# Mutations at the interface of a minibinder with a PqqD family protein

The target is a PqqD family protein from Bacteroidales: MSIQFPILNISLSNLSSQVLEETHIGDLWDYPGDNSIFEEYYNNQKYVDQSGHIFKIIGKRKSNFINSIIHFNKKELIFEDCGETISFSVLKDFLINRYNSLDDNLAKSVLIRLTKQSKNIKDLIG

The starting design is a 63-residue minibinder: MRRYRAVRLALDFLEARIGGDAEAYREALEFLLEAYLRGKIDGEEAARWADRFREVYERGRRR

Computed backbone of the complex, before any changes:
Amino acid sequence: MSIQFPILNISLSNLSSQVLEETHIGDLWDYPGDNSIFEEYYNNQKYVDQSGHIFKIIGKRKSNFINSIIHFNKKELIFEDCGETISFSVLKDFLINRYNSLDDNLAKSVLIRLTKQSKNIKDLIG
Amino acid sequence: MRRYRAVRLALDFLEARIGGDAEAYREALEFLLEAYLRGKIDGEEAARWADRFREVYERGRRR
Repeated sequence: MSIQFPILNISLSNLSSQVLEETHIGDLWDYPGDNSIFEEYYNNQKYVDQSGHIFKIIGKRKSNFINSIIHFNKKELIFEDCGETISFSVLKDFLINRYNSLDDNLAKSVLIRLTKQSKNIKDLIG
Repeated sequence: MRRYRAVRLALDFLEARIGGDAEAYREALEFLLEAYLRGKIDGEEAARWADRFREVYERGRRR
């Protein structure tokens, strides 16, 4: 299984502006240490990668020696391959709807405009 | 969770669109200025973003 990072959360449809960064994961160690935040916003959540493949976080596991050093003994995310894909048009519509729920009008207008201008899944995820 | 994360996400996307394009660079700087004026980011962070945008623009212009 080869996940093409960064990946984007597709389980949470309505988000406040203060949680949008928690919808993107840049590598296997890119999550906060607070367990309640992990359980609410990460665990059992579905993500789409740069190729449109869908994965689900199913837990965390101890990293090997080298990665434990690099990542300060942080556990790495465990992903399950859902065996599914999402199309560009479906992901685009999902993101427009998600961004329309934002309170921050400055960010909302730009994010929606850039999403509408996107030409592929990589553009949508960033 | 940090306040104004949506602004920073927008800044990331605007940065990715610069690529040596002067109009995209101007758009990124205009949004950055507006975010600063509305108090969404402070002056130190705005300066760091401006430096990042300039580096991306100059690198892309040379390709």

The site is a largely helical surface where target Leu106, Ala107, Val110, Leu111 and Leu114 form a nonpolar patch, bordered by His24, Asp104, Arg113 and the C-terminal residues Asp123 to Gly126. Binder helix 1 lies across target Leu111 and Leu114, while helix 2 covers target Leu106. All structures and binding outcomes here are computed, not measured. Each variant is compared with the incumbent, the best design up to that point.

## The nonpolar patch and its rim

Glutamate in place of Phe13, on binder helix 1, is predicted to be strongly deleterious. The phenyl ring rests against target Leu111, Leu124, Ile125 and Gly126, and the variant cannot be placed reliably on the target. Burying a carboxylate among these mostly nonpolar groups is a likely cost.

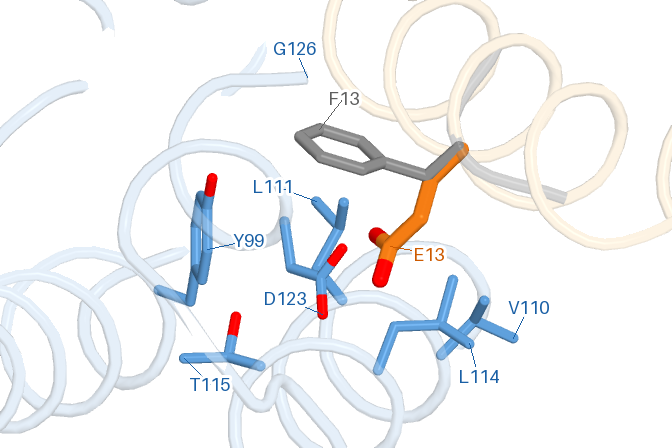
Glutamate (orange) in place of Phe13 (gray), laid onto the incumbent's pose, with target residues in blue, including Leu111 and Gly126. Each close-up shows one of several predicted models, with close polar atoms joined by dashes; the description keeps to bonds found in a majority of the models.

With histidine in place of Leu14, predicted affinity is much lower. This helix 1 leucine lies against target Val110 and Leu114, and no dependable pose emerges without it. A polar, flat ring probably matches these aliphatic side chains poorly.

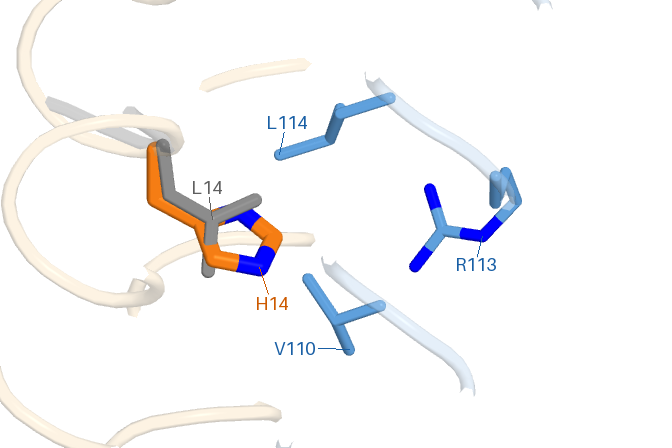
Histidine in place of Leu14, laid onto the incumbent's pose beside target Val110, Arg113 and Leu114.

Leucine in place of Glu34, on helix 2, is predicted to impair binding severely. The glutamate leans on target Leu106, which would seem a natural partner for leucine, yet the variant's placement is uncertain. The contacts do not explain the loss.

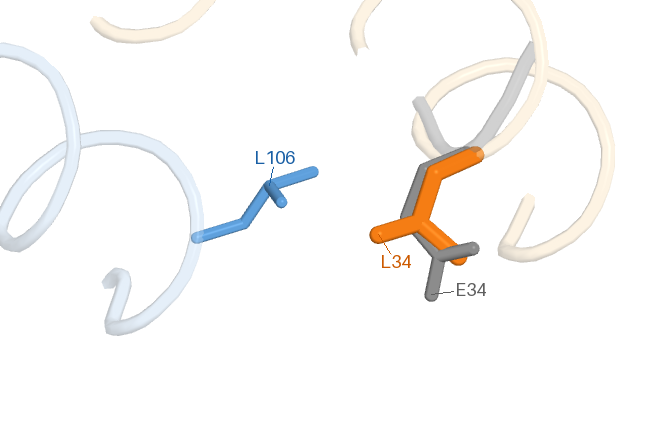
Leucine in place of Glu34, overlaid on the incumbent's pose with target Leu106.

Arginine in place of Ala35 and alanine in place of Lys40 are together predicted to be highly damaging. Ala35, on helix 2, only grazes target Leu106, while the loop residue Lys40 forms a salt bridge with target Asp104. The variant has no reliable pose, and either the added bulk or the lost charge pair could be responsible.

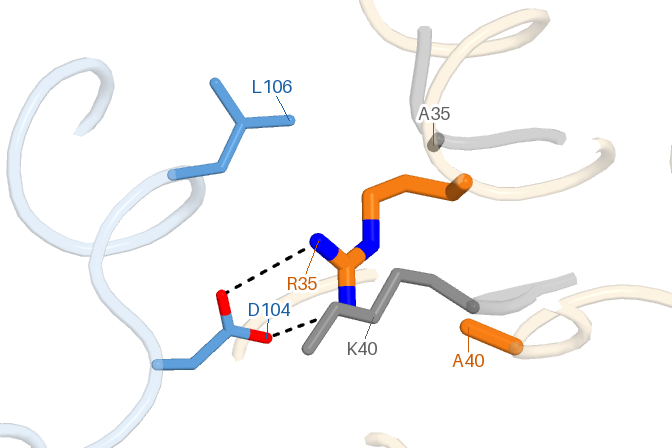
Arginine in place of Ala35 and alanine in place of Lys40, with target Asp104 and Leu106.

## The flanks at target His24 and Arg113

Arginine in place of Asp12 is predicted to be beneficial. The aspartate, on helix 1, has no lasting partner, whereas the longer arginine reaches target His24. Binder Leu9 gives up its own contact with that histidine, and binder Arg2 and Ala10 gain contacts with target Gln18 and Ala107, respectively. The extra reach plausibly helps, and Arg12 is carried forward.

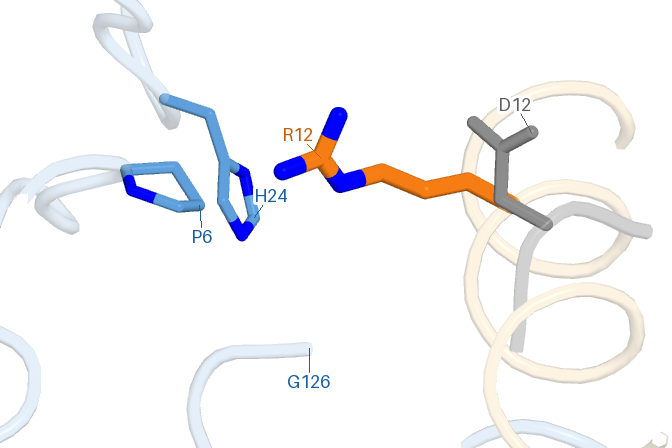
Arginine in place of Asp12, with target Pro6, His24 and Gly126.

A variant with aspartate in place of Glu27 is predicted to bind better. Both acids form a salt bridge from helix 2 to target Arg113. The shorter side chain may lose less freedom on pairing, although the contacts themselves show no difference. Asp27 joins Arg12 in the incumbent.

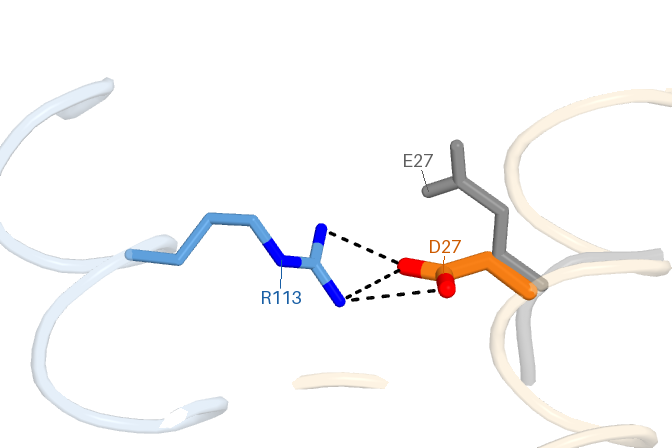
Aspartate in place of Glu27, with target Arg113.

## Along helix 1 and across to target Leu106

Methionine in place of Ala10 is predicted to be very damaging. The alanine's methyl group sits against target Val110 and Leu111, in the middle of the patch, and the variant yields no trustworthy complex. There is probably too little room for a long side chain.

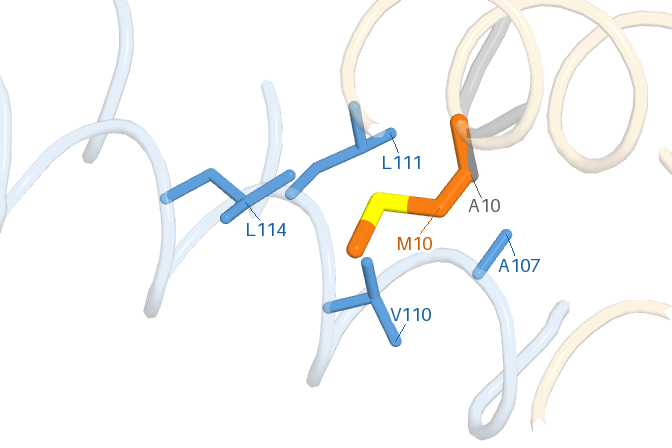
Methionine in place of Ala10, laid onto the incumbent's pose with target Ala107, Val110, Leu111 and Leu114.

Predicted affinity is lower with threonine in place of Arg12 and valine in place of Phe13. Threonine loses the arginine's contact with target His24. Valine retains target Leu111 but not the ring's contacts with target His24 and Leu124 to Gly126. Both replacements may be too short, though their effects cannot be separated.

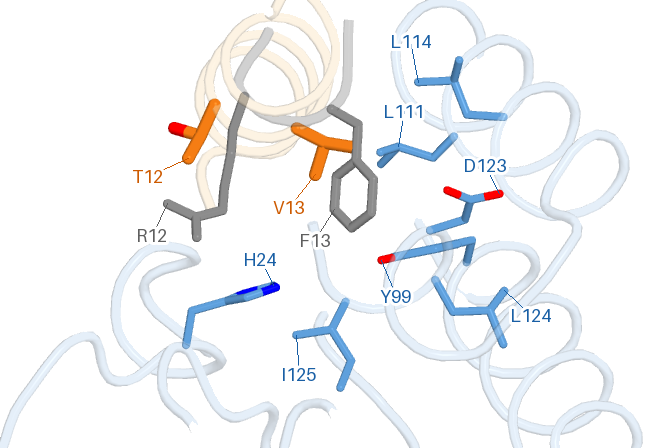
Threonine in place of Arg12 and valine in place of Phe13, with target His24, Leu111, Leu124 and Ile125.

Proline in place of Arg17, combined with aspartate in place of Arg38, is predicted to impair binding greatly. Arg17 lies along target Leu114 and hydrogen bonds to its backbone and to target Ser118, while Arg38, on helix 2, contacts target Leu106. The variant's pose is unresolved. Proline cannot make those hydrogen bonds and may distort helix 1, but the aspartate could also contribute.

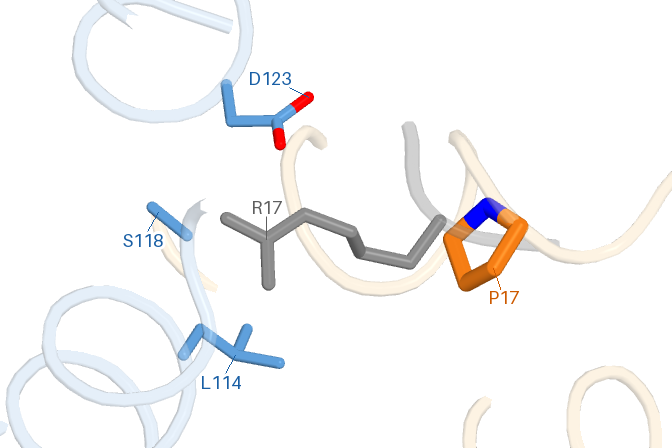
Proline in place of Arg17, with target Leu114, Ser118 and Asp123.

Aspartate in place of Arg2, just ahead of helix 1, is predicted to be neutral. The arginine only brushes target Gln18, and the aspartate has no persistent contact. Binder Arg5 also loses a hydrogen bond to that glutamine's backbone. This edge appears to contribute little, and the incumbent keeps Arg2.

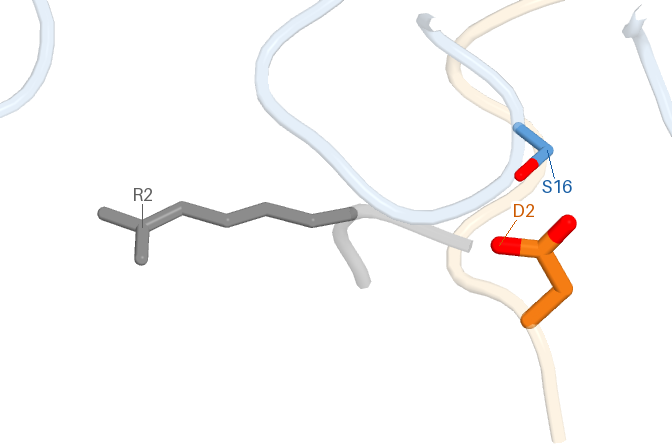
Aspartate in place of Arg2, with the earlier binder laid onto the new pose and target Ser16 drawn.

With glutamine in place of Phe13 and glutamate in place of Arg38, predicted affinity is much higher. Glutamine gives up most of the ring's packing but stays against target Leu111 and adds a hydrogen bond to the backbone of target Ile125. Glu38 makes only glancing contact with target Leu106, where the arginine rests more fully. Binder Ala16 now meets target Gly126, and binder Lys40 adds packing against target Asp104. A neutral amide may suit a spot where nonpolar surface adjoins exposed backbone, but neither mutation can be credited alone. Both are carried forward.

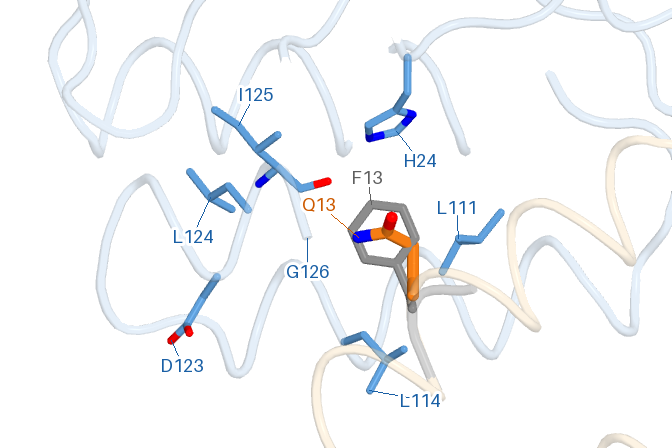
Glutamine in place of Phe13, with target His24, Leu111, Leu114 and Asp123 to Gly126.

## Around target Leu111 and the edge at Leu20

Arginine in place of Gln13 is predicted to be strongly deleterious. It trades the bond to target Ile125 for hydrogen bonds to target Tyr99, Thr115 and the Asp123 backbone, and lies against target Leu111 and Leu114. Binder Arg17 meanwhile loses its own bond to that aspartate's backbone and gains one to target Gln117. The new contacts probably fail to repay the burial of a charge, consistent with the glutamate result at this position.

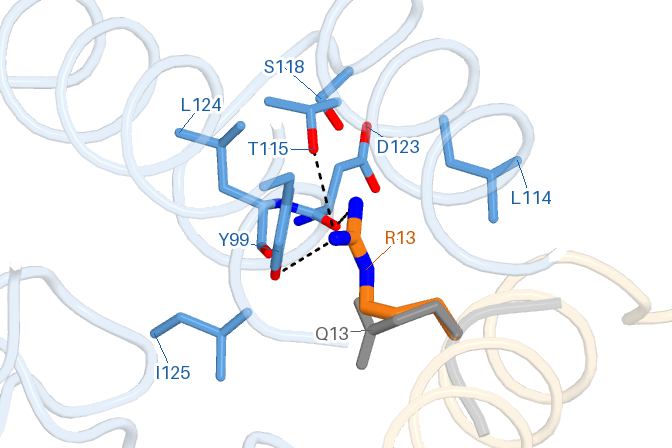
Arginine in place of Gln13, with target Tyr99, Leu114, Thr115 and Asp123.

The variant with leucine in place of Gln13 is predicted to bind worse. Leucine keeps the contact with target Leu111 but cannot hydrogen bond to target Ile125. Binder Leu9 gains contact with target Tyr99, while binder Ala10 parts from target Ala107. Losing the link from position 13 to the target's C-terminus is a plausible cause.

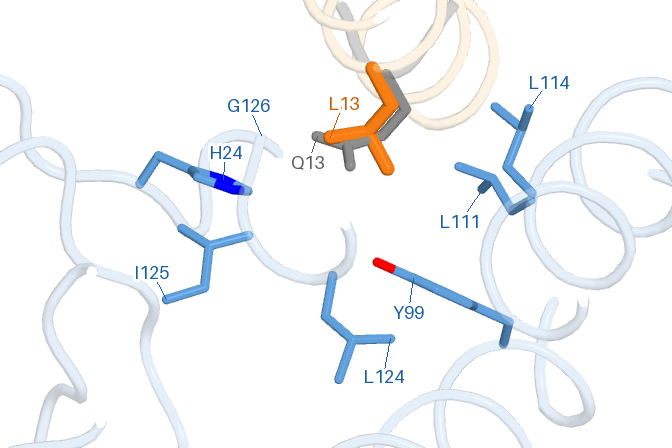
Leucine in place of Gln13, with target Tyr99, Leu111 and Ile125.

Lysine in place of Arg5, early in helix 1, is predicted to be tolerated without clear gain. The arginine hydrogen bonds to the backbone of target Leu20; lysine bonds instead to the backbone of target Gln18 and lies against that residue and target Glu21. The two arrangements seem comparable, and Arg5 stays.

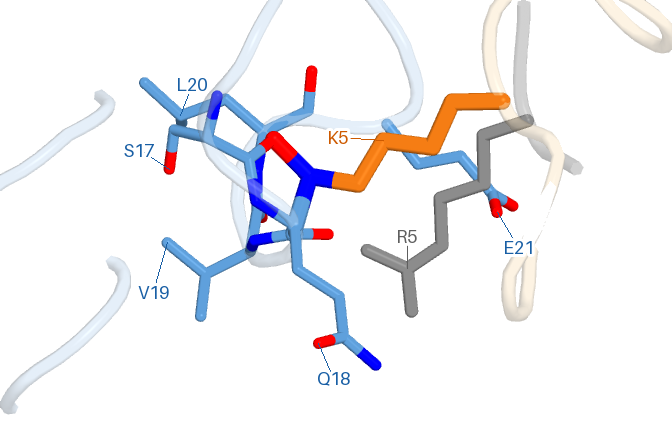
Lysine in place of Arg5, with target Ser17 to Glu21.

Valine in place of Leu9 is predicted to impair binding sharply. Both contact target Leu111, and valine also touches target Leu20 and Glu21, so the contacts offer no clear explanation. A shorter, β-branched side chain may fill the space less well or destabilize helix 1.

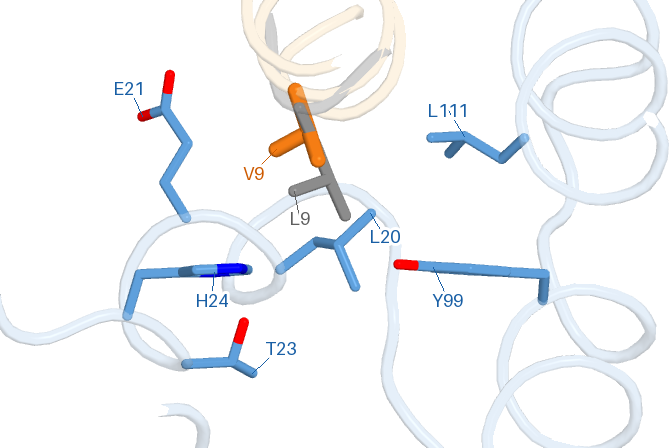
Valine in place of Leu9, with target Leu20, Glu21, Tyr99 and Leu111.

Predicted affinity is lower with lysine in place of Ala6. The helix 1 alanine sits against target Leu102, whereas lysine contacts target Asp104 without forming a salt bridge. Binder Arg8 gains a salt bridge to target Glu21, which apparently does not offset the loss of a compact nonpolar fit.

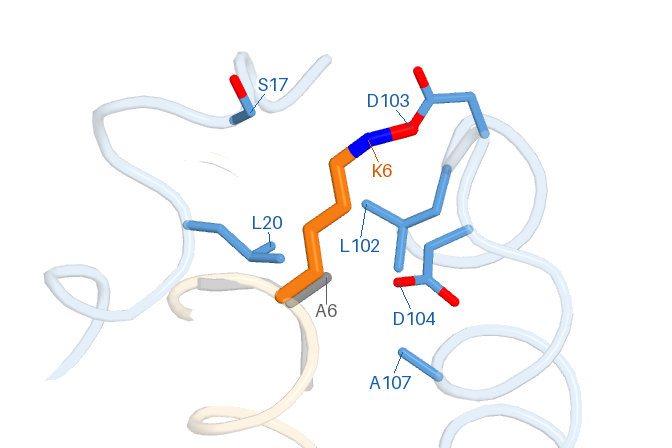
Lysine in place of Ala6, with target Leu102, Asp104 and Ala107.

Methionine in place of Gln13 is predicted to be neutral. It lacks the glutamine's hydrogen bond but extends across target Leu111, Ile125 and Gly126, while binder Arg17 loses its bond to the backbone of target Asp123. Packing against the target's C-terminus seems able to replace hydrogen bonding to it. The incumbent keeps Gln13.

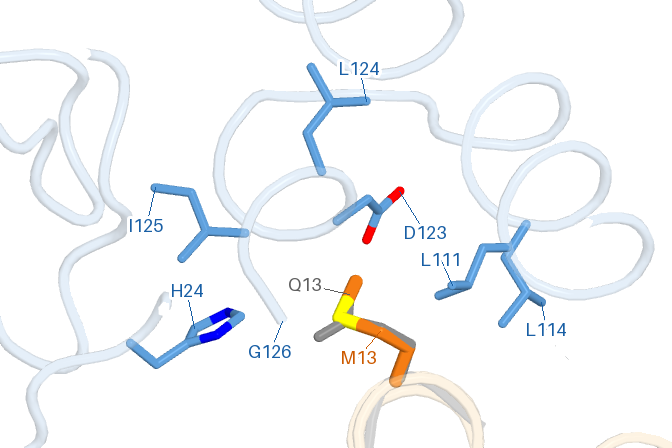
Methionine in place of Gln13, with target Leu111, Ile125 and Gly126.

## The interface as a whole

The best design carries Arg12, Gln13, Asp27 and Glu38 and is predicted to bind far better than the starting design: MRRYRAVRLALRQLEARIGGDAEAYRDALEFLLEAYLEGKIDGEEAARWADRFREVYERGRRR

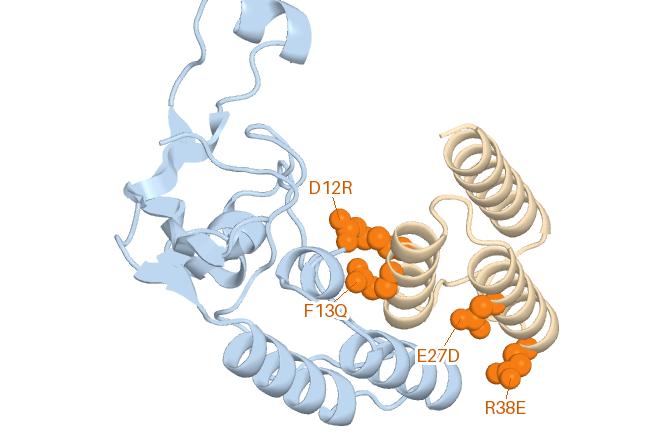
The final complex, with the target pale blue, the binder pale orange and the side chains that differ from the start as orange spheres.

The predictions favor a helix 1 face closely fitted to target Val110, Leu111 and Leu114, with leucines at binder positions 9 and 14 and small side chains at 6 and 10. Position 13 does best with an uncharged, flexible residue, glutamine or methionine, that spans from target Leu111 to the C-terminus. On the flanks, they favor arginine at 12 beside target His24 and aspartate at 27 opposite target Arg113. Binder Phe31 covers the nonpolar patch but is untested, and the support for binder Arg17, Glu38 and Lys40 comes only from paired mutations.

Binder positions 2 and 5 tolerate the changes tried. The predictions argue against either charge at 13, long side chains at 6 or 10, valine at 9, histidine at 14, and leucine at 13 or 34.